The surface this binder covers on its target, a bacterial T6SS immunity protein Tdi1 C-terminal domain-containing protein, consists of a largely hydrophobic helix and neighbouring strands and loops that bear charged residues. The binder is a helical miniprotein of 78 residues. All structures and binding outcomes here are computed, not measured.

Target sequence: MFERFSRKYQLTFQETLATGGDLTVSPLERIPGFEEFMARYEGATFDHGLYRVHLREQRTRWTARAEEAFPTLKGRVSCFAYDWLGRQFALDNARRQGGQPLILLLEIGTGEILEIPLTFADFHENELVDDPDAALLPGLFQDWLALKHNPPRPHECVGYKTPLFLGGADTLDNMESTDMDVYWTLFGQMLAKVRNLPEGTPIKGFTV

Starting binder sequence: MEEEDQYLDPDERLEEKLEAIVRYKENLKELFEEFESDSESDEDDEEAQKERNDLSKELLEIFEEVYERVEERFERRR

Here is the predicted structure of the unmutated complex.
């Protein structure tokens, strides 16, 4: 399985597991294709940072980060991968097809939870292959690199300087390379504050 | 060129985290300076300006709290 994915995406780096912990035995291995994909690609970087697969221990950590930023997801999701923009891809236990969880794409810079109506196997073997621009924005990544920026390192991402939910522009001029953990921590807490503002509160010439 | 620069050592990662927080703090201050400039040209009520000032204070406090937490981890790293 994943032959189309492997032909489409170039493995450019793969982290080695620091320790083999048995604490990560989970029902995720029963999801069709998940165990096989992770056996091959855990810790992998594709196309110099376009798409990256979390290490096993990072899945728990990034699931917690996602739940902090998006409290409605608490107990619902399992993060498994991320992209050059620091967006998190997660299995969603509340949405299922044929008993399999579907995918969420989590964008902290916009504050959006985007639904991808595909299973784990279909996402990787079909969606990422047939419509990469919709999924990962590789054209925008090439534009970013053409500005002589370094590709993001495994713990880095290209994030917004000013979040869109505070009026930041959705343009490369409003983006910078940053530490992904800091980005999610700060933007997640800012998003929580904005959500708790009274409806109609003005922010930079617009109302929440 | 001889190195795989996909990974920073732990001390560099902590320093990079602190630098990122400072940059975001600067970005936030610049944003609120734009708010203040726009307000001076408007006949807006004081309530709107107070809400923007309160939000600015709360967000900057968040950044200070996160900075301190990361700094404590850096100082106690073994």
């Amino acid at each position: 399985m994943f032959e189309r994915f492997s032909r489409k995406y170039q493995l450019t780096f793969q982290e080695t597991l620091a320790t083999g912990g048995d604490l990560t035995v989970s029902p995720l291995e029963r999801i069709p294709g998940f165990e096989e994909f992770m056996a091959r690609y855990e810790g992998a970087t594709f196309d110099h940072g376009l798409y990256r697969v979390h290490l096993r221990e990072q899945r728990t950590r990034w699931t917690a980060r996602a739940e902090e930023a998006f409290p409605t997801l608490k107990g619902r999701v399992s993060c498994f991968a991320y992209d050059w923009l620091g967006r998190q891809f997660a299995l969603d236990n509340a949405r299922r097809q044929g008993g399999q969880p579907l995918i969420l794409l989590l964008e902290i810079g916009t504050g959006e939870i985007l639904e991808i109506p595909l299973t784990f196997a279909d996402f990787h073997e079909n969606e990422l292959v047939d419509d990469p621009d919709a999924a990962l924005l590789p054209g925008l990544f090439q534009d970013w690199l053409a500005l002589k920026h370094n590709p993001p390192r495994p713990h880095e991402c290209v994030g917004y300087k000013t979040p869109l939910f505070l009026g930041g522009a959705d343009t490369l001029d409003n983006m910078e390379s940053t530490d992904m953990d800091v980005y999610w921590t700060l933007f997640g807490q800012m998003l929580a504050k904005v959500r708790n503002l009274p409806e109609g509160t003005p922010i930079k010439g617009f109302t929440v | 060129m001889e190195e795989e620069d996909q990974y920073l050592d732990p001390d560099e990662r902590l320093e990079e985290k602190l630098e990122a927080i400072v940059r975001y703090k600067e970005n936030l201050k610049e944003l609120f300076e734009e708010f203040e400039s726009d307000s001076e040209s408007d006949e807006d009520d004081e309530e709107a300006q107070k809400e923007r000032n309160d939000l600015s204070k709360e967000l900057l406090e968040i950044f200070e709290e996160v900075y301190e937490r990361v700094e404590e981890r850096f100082e106690r790293r073994r």

Each mutant is built on and compared with the working design, initially the starting binder. Edits always refer to the binder.

The first mutant combines Q6M, K17N and I21W. Q6 rests against target F13 and P154, and I21 against target V182, while K17 forms salt bridges with target D179 and D181 near the like-charged R61. In silico, these edits should lower affinity sharply. No reliable binding arrangement emerges, so the cause is uncertain, although tryptophan may be too bulky beside target V182.

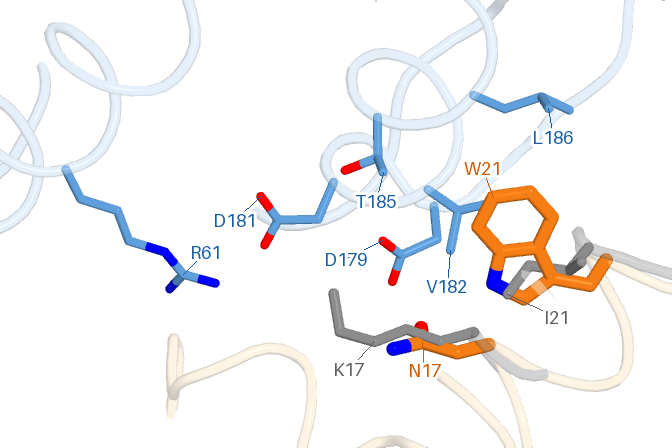
K17N and I21W near target D179, D181, V182 and L186, with old side chains gray, new ones orange and target residues blue. Each close-up shows one of several predicted models, with close polar atoms joined by dashes; only those that persist from model to model count as bonds in the text.

The second mutant carries K17R, E51R and V66I. K17 pairs with the same target aspartates, E51 grazes target T201, and V66 lies against target T185 and L186. The edits may render the binder less potent than the working design, according to the prediction. R17 keeps the salt bridges and I66 keeps valine's partners, so the contacts do not explain the decline.

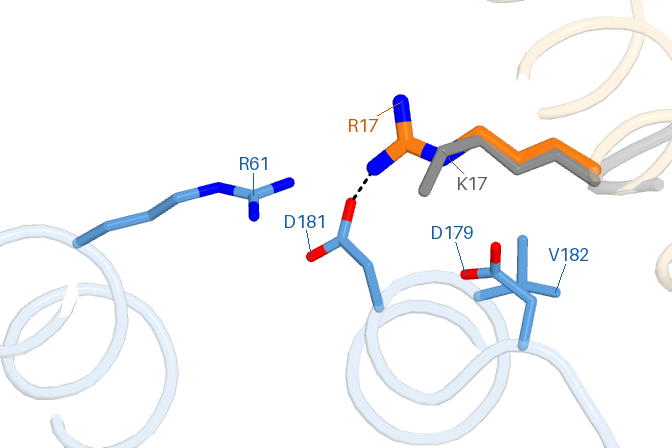
K17R with target R61, D179, D181 and V182.

In the next mutant, E3N and K57A replace residues without lasting target contacts, and K17Q replaces the lysine between target R61, D179 and D181. Predicted recognition of the target is better, and this becomes the working design. N3 meets target F13, Q17 hydrogen-bonds to target D179, and binder R13 takes over the salt bridges. A neutral amide may keep a polar contact without repelling target R61, although no edit is tested alone.

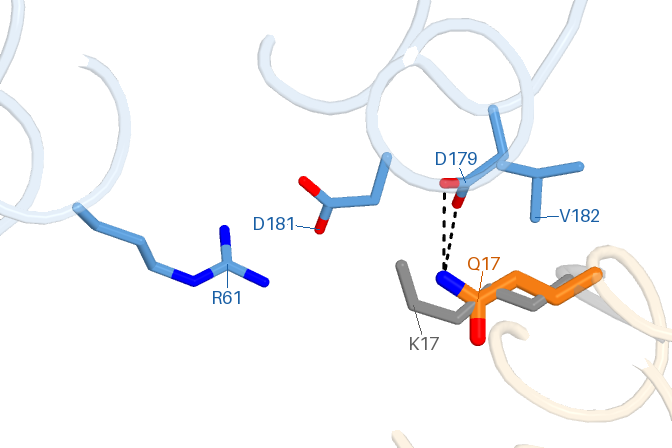
K17Q beside target R61, D179, D181 and V182.

R13S, L31E and I62Y follow. Besides its salt bridges, R13 touches target H155; L31 contacts target L166 and K204, and I62 target Q189 and K193. In silico, affinity should fall steeply. The complex cannot be modelled with confidence, but lost charge pairing, a carboxylate beside target L166 and crowding by tyrosine are all plausible causes.

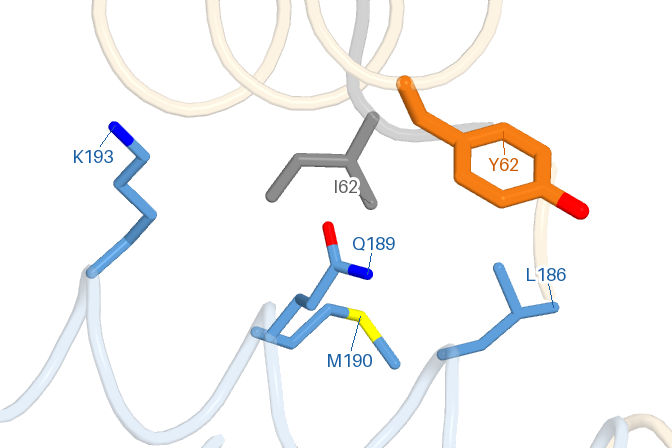
I62Y, laid onto the earlier design's pose, with target L186, Q189, M190 and K193.

Another mutant joins A20D, L31Y and S39L. A20 skims target T178 and V182, L31 sits against target L166 and K204, and S39 has no partner. The binder is expected to remain about equally potent. D20 hydrogen-bonds to the backbone of target D179, and Y31 to those of target L166 and K204. Binder Y24 loses its hydrogen bond to target T178, so gains and losses may cancel.

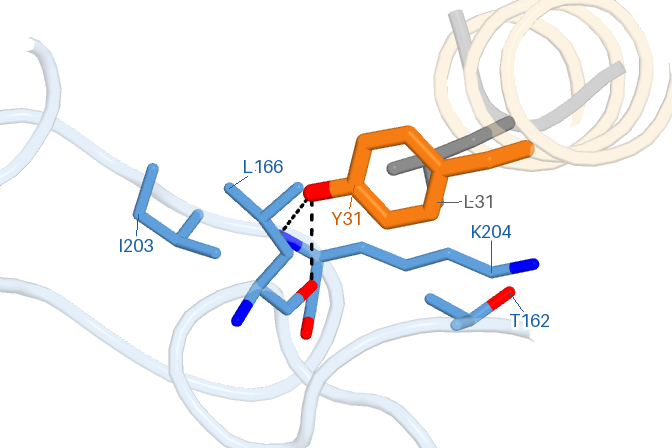
L31Y among target T162, L166, I203 and K204.

D5N, R13Y and R23K alter an aspartate that brushes target R153, the arginine paired with target D179 and D181, and an arginine paired with target E176. Modelled recognition is intact. The salt bridges at both positions disappear, while N5 hydrogen-bonds to target H155 and Y13 lies against it. These charge pairs appear replaceable, perhaps because water competes for them.

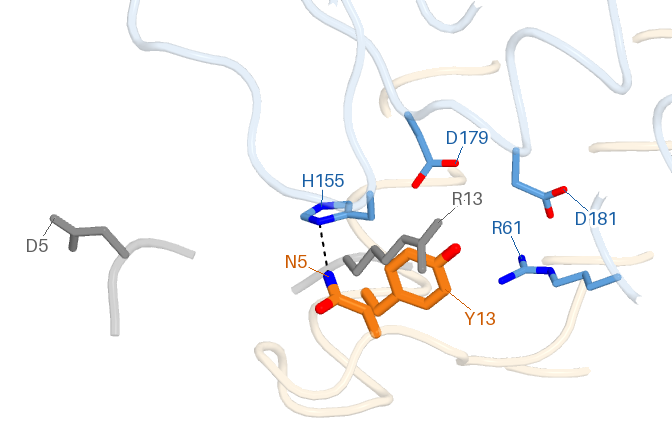
R13Y and D5N near target R61, H155, D179 and D181.

The following mutant has Q6A, R23K and L59R. Q6 touches target F13 and P154 and hydrogen-bonds to target R52, R23 pairs with target E176, and L59 contacts target M190 and K193. In silico, the edits should not appreciably alter affinity. A6 retains only target P154, K23 keeps the salt bridge, and R59 meets target P202. The binder shifts its pose, which may be how it accommodates a charge in place of leucine.

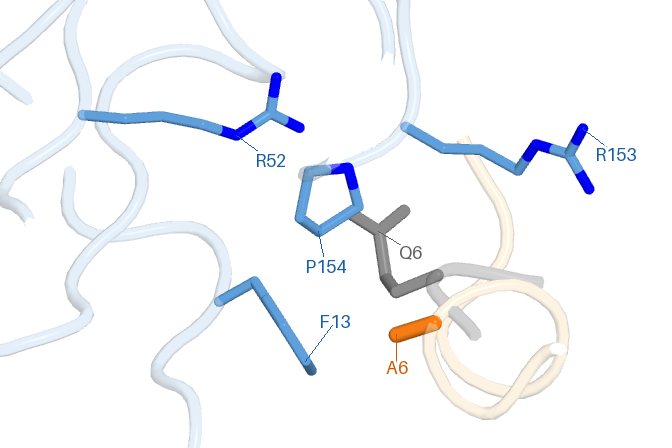
Q6A with target F13, R52, R153 and P154.

Y24M, L31Y and F35V all lie in the binder's second helix. Y24 hydrogen-bonds to target T178 and contacts V182, L186 and F187; L31 touches target L166 and K204, and F35 target I203 and K204. The edits may render the binder more potent, by prediction, and are carried forward as the working design. M24 lies against target Y183, L186 and F187, Y31 hydrogen-bonds to the target L166 backbone, and V35 makes little contact. Flexible methionine may fit this hydrophobic patch better than a rigid ring. L31Y appeared earlier without a net gain, which hints at the other edits or the combination.

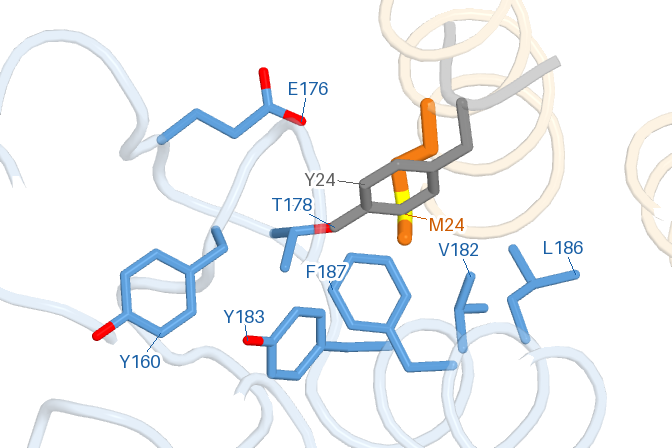
Y24M amid target T178, V182, Y183, L186 and F187.

Next come R13Y, R52F and F63H. R13 touches target H155 and pairs with D179, binder R52 contacts target K204, and F63 covers target L186 and M190. Computed recognition is essentially unchanged. Y13 hydrogen-bonds to target D179, F52 adds target I203, and H63 keeps phenylalanine's partners, so each replacement seems able to fill the old role.

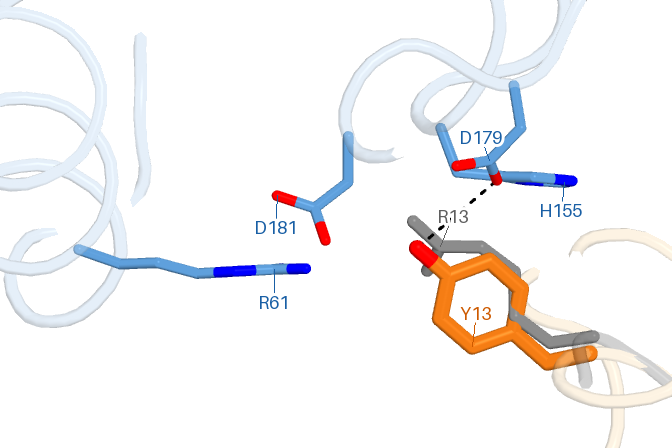
R13Y near target R61, H155, D179 and D181.

In the A20L, D42P and E51A mutant, the original alanine skims target T178, D179 and V182, the loop aspartate has no partner, and the glutamate touches target P202. In silico, affinity should stay about level. L20 makes fuller contact with the same residues, but binder I21 loses target V182 and L186, suggesting that packing is merely redistributed.

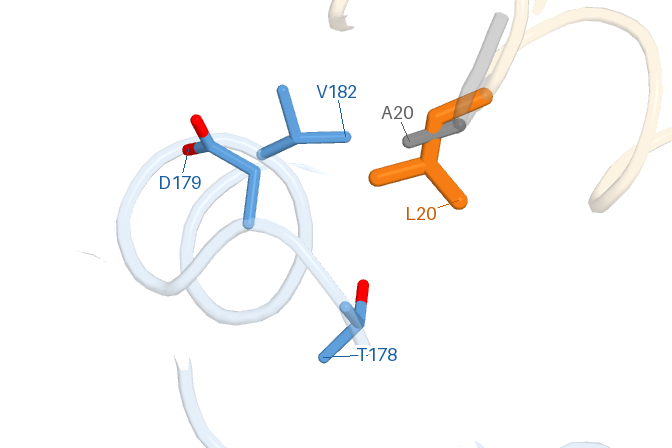
A20L against target T178, D179 and V182.

F32N, D42I and L59P are then combined. F32 contacts target F206, D42 is unengaged, and L59 sits among target L166, M190 and K193. The prediction is a far less potent binder. None of the new residues holds a target contact. Since arginine was tolerated at 59, proline may do harm by distorting the third helix, although polar N32 could also contribute.

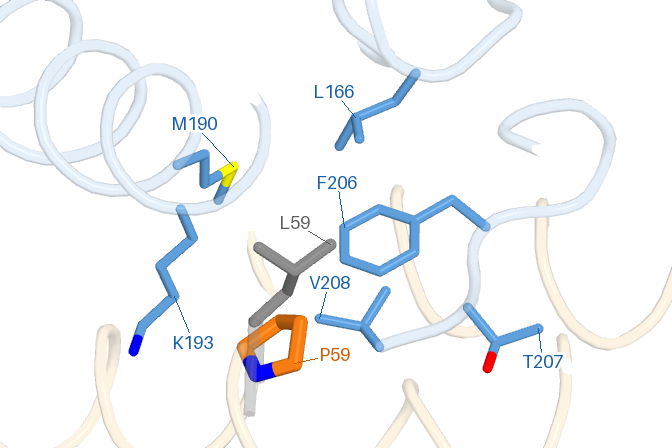
L59P with target L166, M190, K193 and F206.

F32I, S39T and F63L replace the phenylalanine on target F206, a non-contacting serine, and the phenylalanine on target L186 and M190. Recognition is predicted to be preserved. L63 keeps target M190, while I32 and T39 have no lasting partners. The contact between binder F32 and target F206 thus seems dispensable, adding to the suspicion on proline in the preceding mutant.

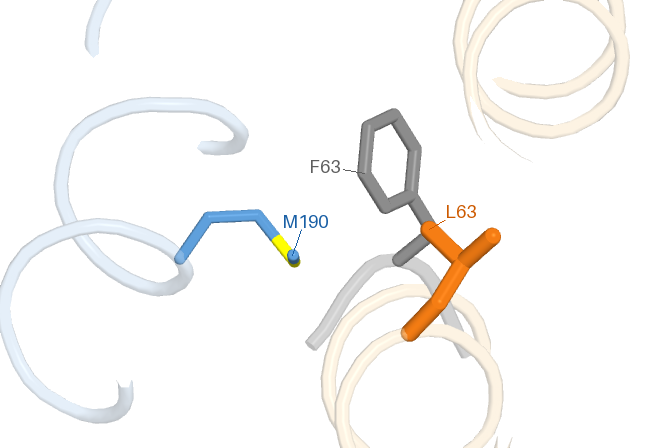
F63L beside target M190, with the old binder laid onto the new pose.

A further mutant contains D5E, R13Y and E51V. D5 brushes target R153, R13 engages target H155 and D179, and E51 touches target P202. In silico, affinity should hardly change. Y13 again trades the salt bridge for a hydrogen bond, apparently an even exchange, while E5 and V51 make little or no contact.

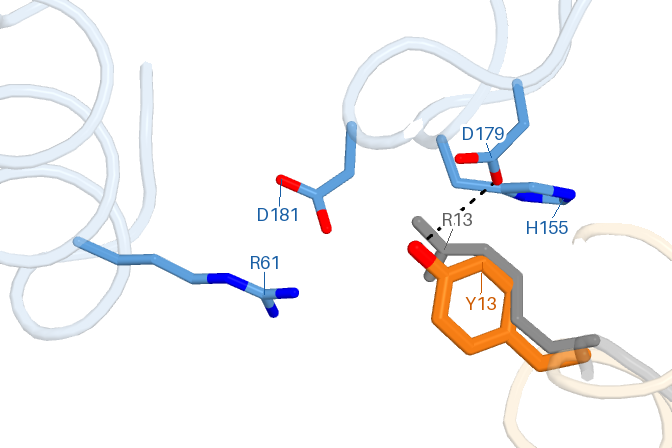
R13Y with target R61, H155, D179 and D181.

E16D, D44E and E51R change a glutamate paired with target R153 but near the like-charged E156, an unengaged loop residue, and the glutamate on target P202. The binder may be about as potent as before, the model suggests. The shorter D16 scarcely reaches target R153, and E44 and R51 have no partners. Losing attraction and repulsion together at 16 could balance out.

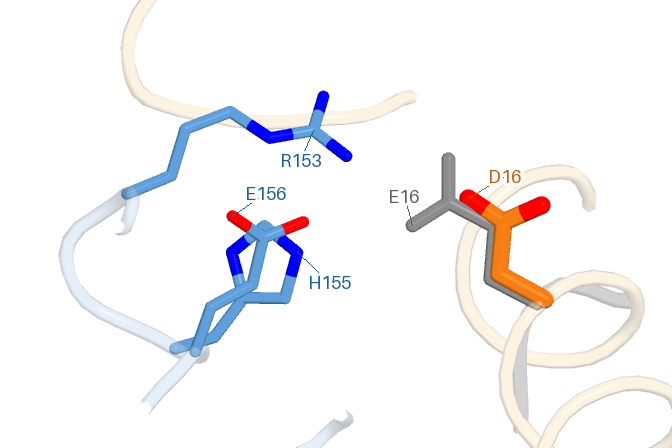
E16D near target R153, H155 and E156.

Y7K, I21W and D42E form the next mutant. Y7 rests on target F13, I21 fits against target V182 and L186, and D42 has no partner. Predicted recognition is much poorer. K7 only brushes target E15, W21 makes scant contact despite its size, and binder R23 loses its hydrogen bonds. Both mutants containing I21W fare very badly, suggesting that the ring does not fit, although it is never tested alone.

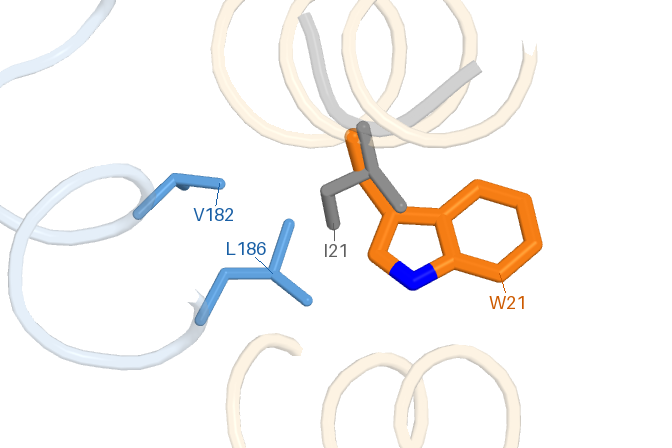
I21W beside target V182 and L186.

Y7G, R13Y and E40K affect the tyrosine on target F13, the arginine at target H155 and D179, and a non-contacting glutamate. In silico, they should leave affinity much as it is. Y13 keeps arginine's partners, while G7 and binder Q6 both lose target F13. That contact appears expendable, making I21W the likelier cause of the preceding decline.

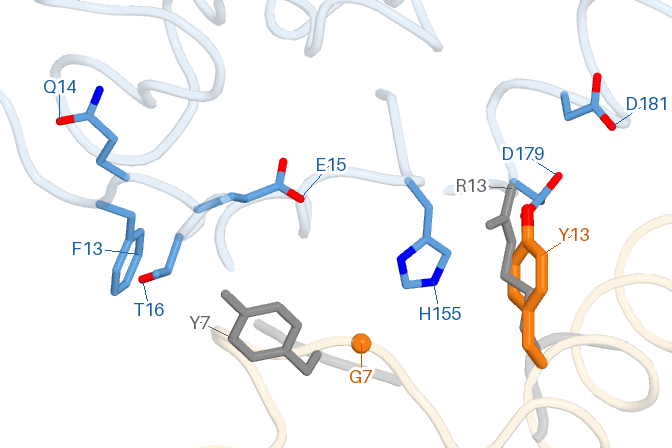
R13Y and Y7G with target F13, H155, D179 and D181.

S39A, E58Y and F63A replace an unengaged serine, a glutamate that grazes target K193, and the phenylalanine over target L186 and M190. Expected potency is about the same. A63 retains only target L186, but Y58 lies against target K193 and binder L28 reaches target M190, which may compensate.

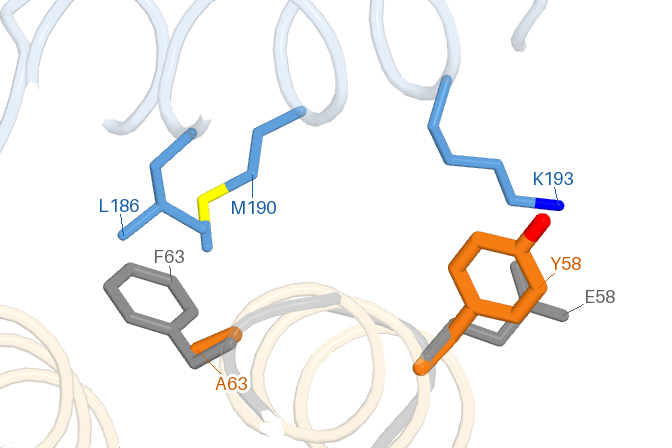
F63A and E58Y with target L186, M190 and K193.

The best design overall is the Y24M, L31Y and F35V mutant, which also inherits E3N, K17Q and K57A. It is predicted to bind better than the starting binder, with a confidently modelled interface.

Final binder sequence: MENEDQYLDPDERLEEQLEAIVRMKENLKEYFEEVESDSESDEDDEEAQKERNDLSAELLEIFEEVYERVEERFERRR

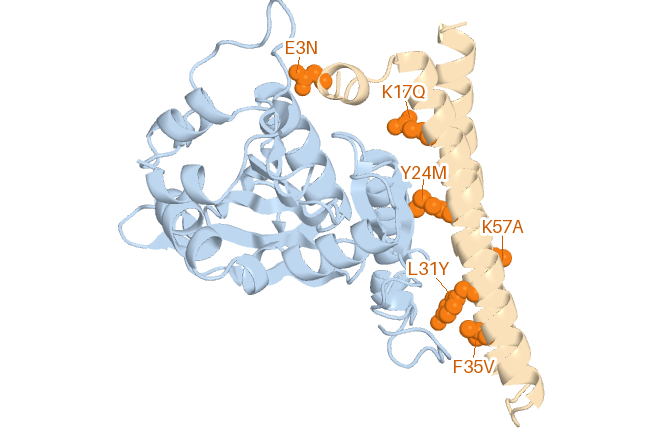
The whole final complex, with the target pale blue, the binder pale orange and side chains that differ from the start as orange spheres.

The predictions favor a binder that covers the target helix from V182 to K193 with moderately sized hydrophobic side chains, here I21, M24, L59, I62 and V66. They also favor neutral, hydrogen-bonding glutamine at binder position 17 beside target D179, and accommodate tyrosine at 31 against target L166. Binder position 13 accepts arginine or tyrosine, while 7, 32, 51 and 63 tolerate smaller residues. Tryptophan at 21 and proline at 59 are the clearest choices to avoid, with the R13S, L31E and I62Y combination also disfavored. Because every mutant carries several edits, these preferences for individual positions remain inferences.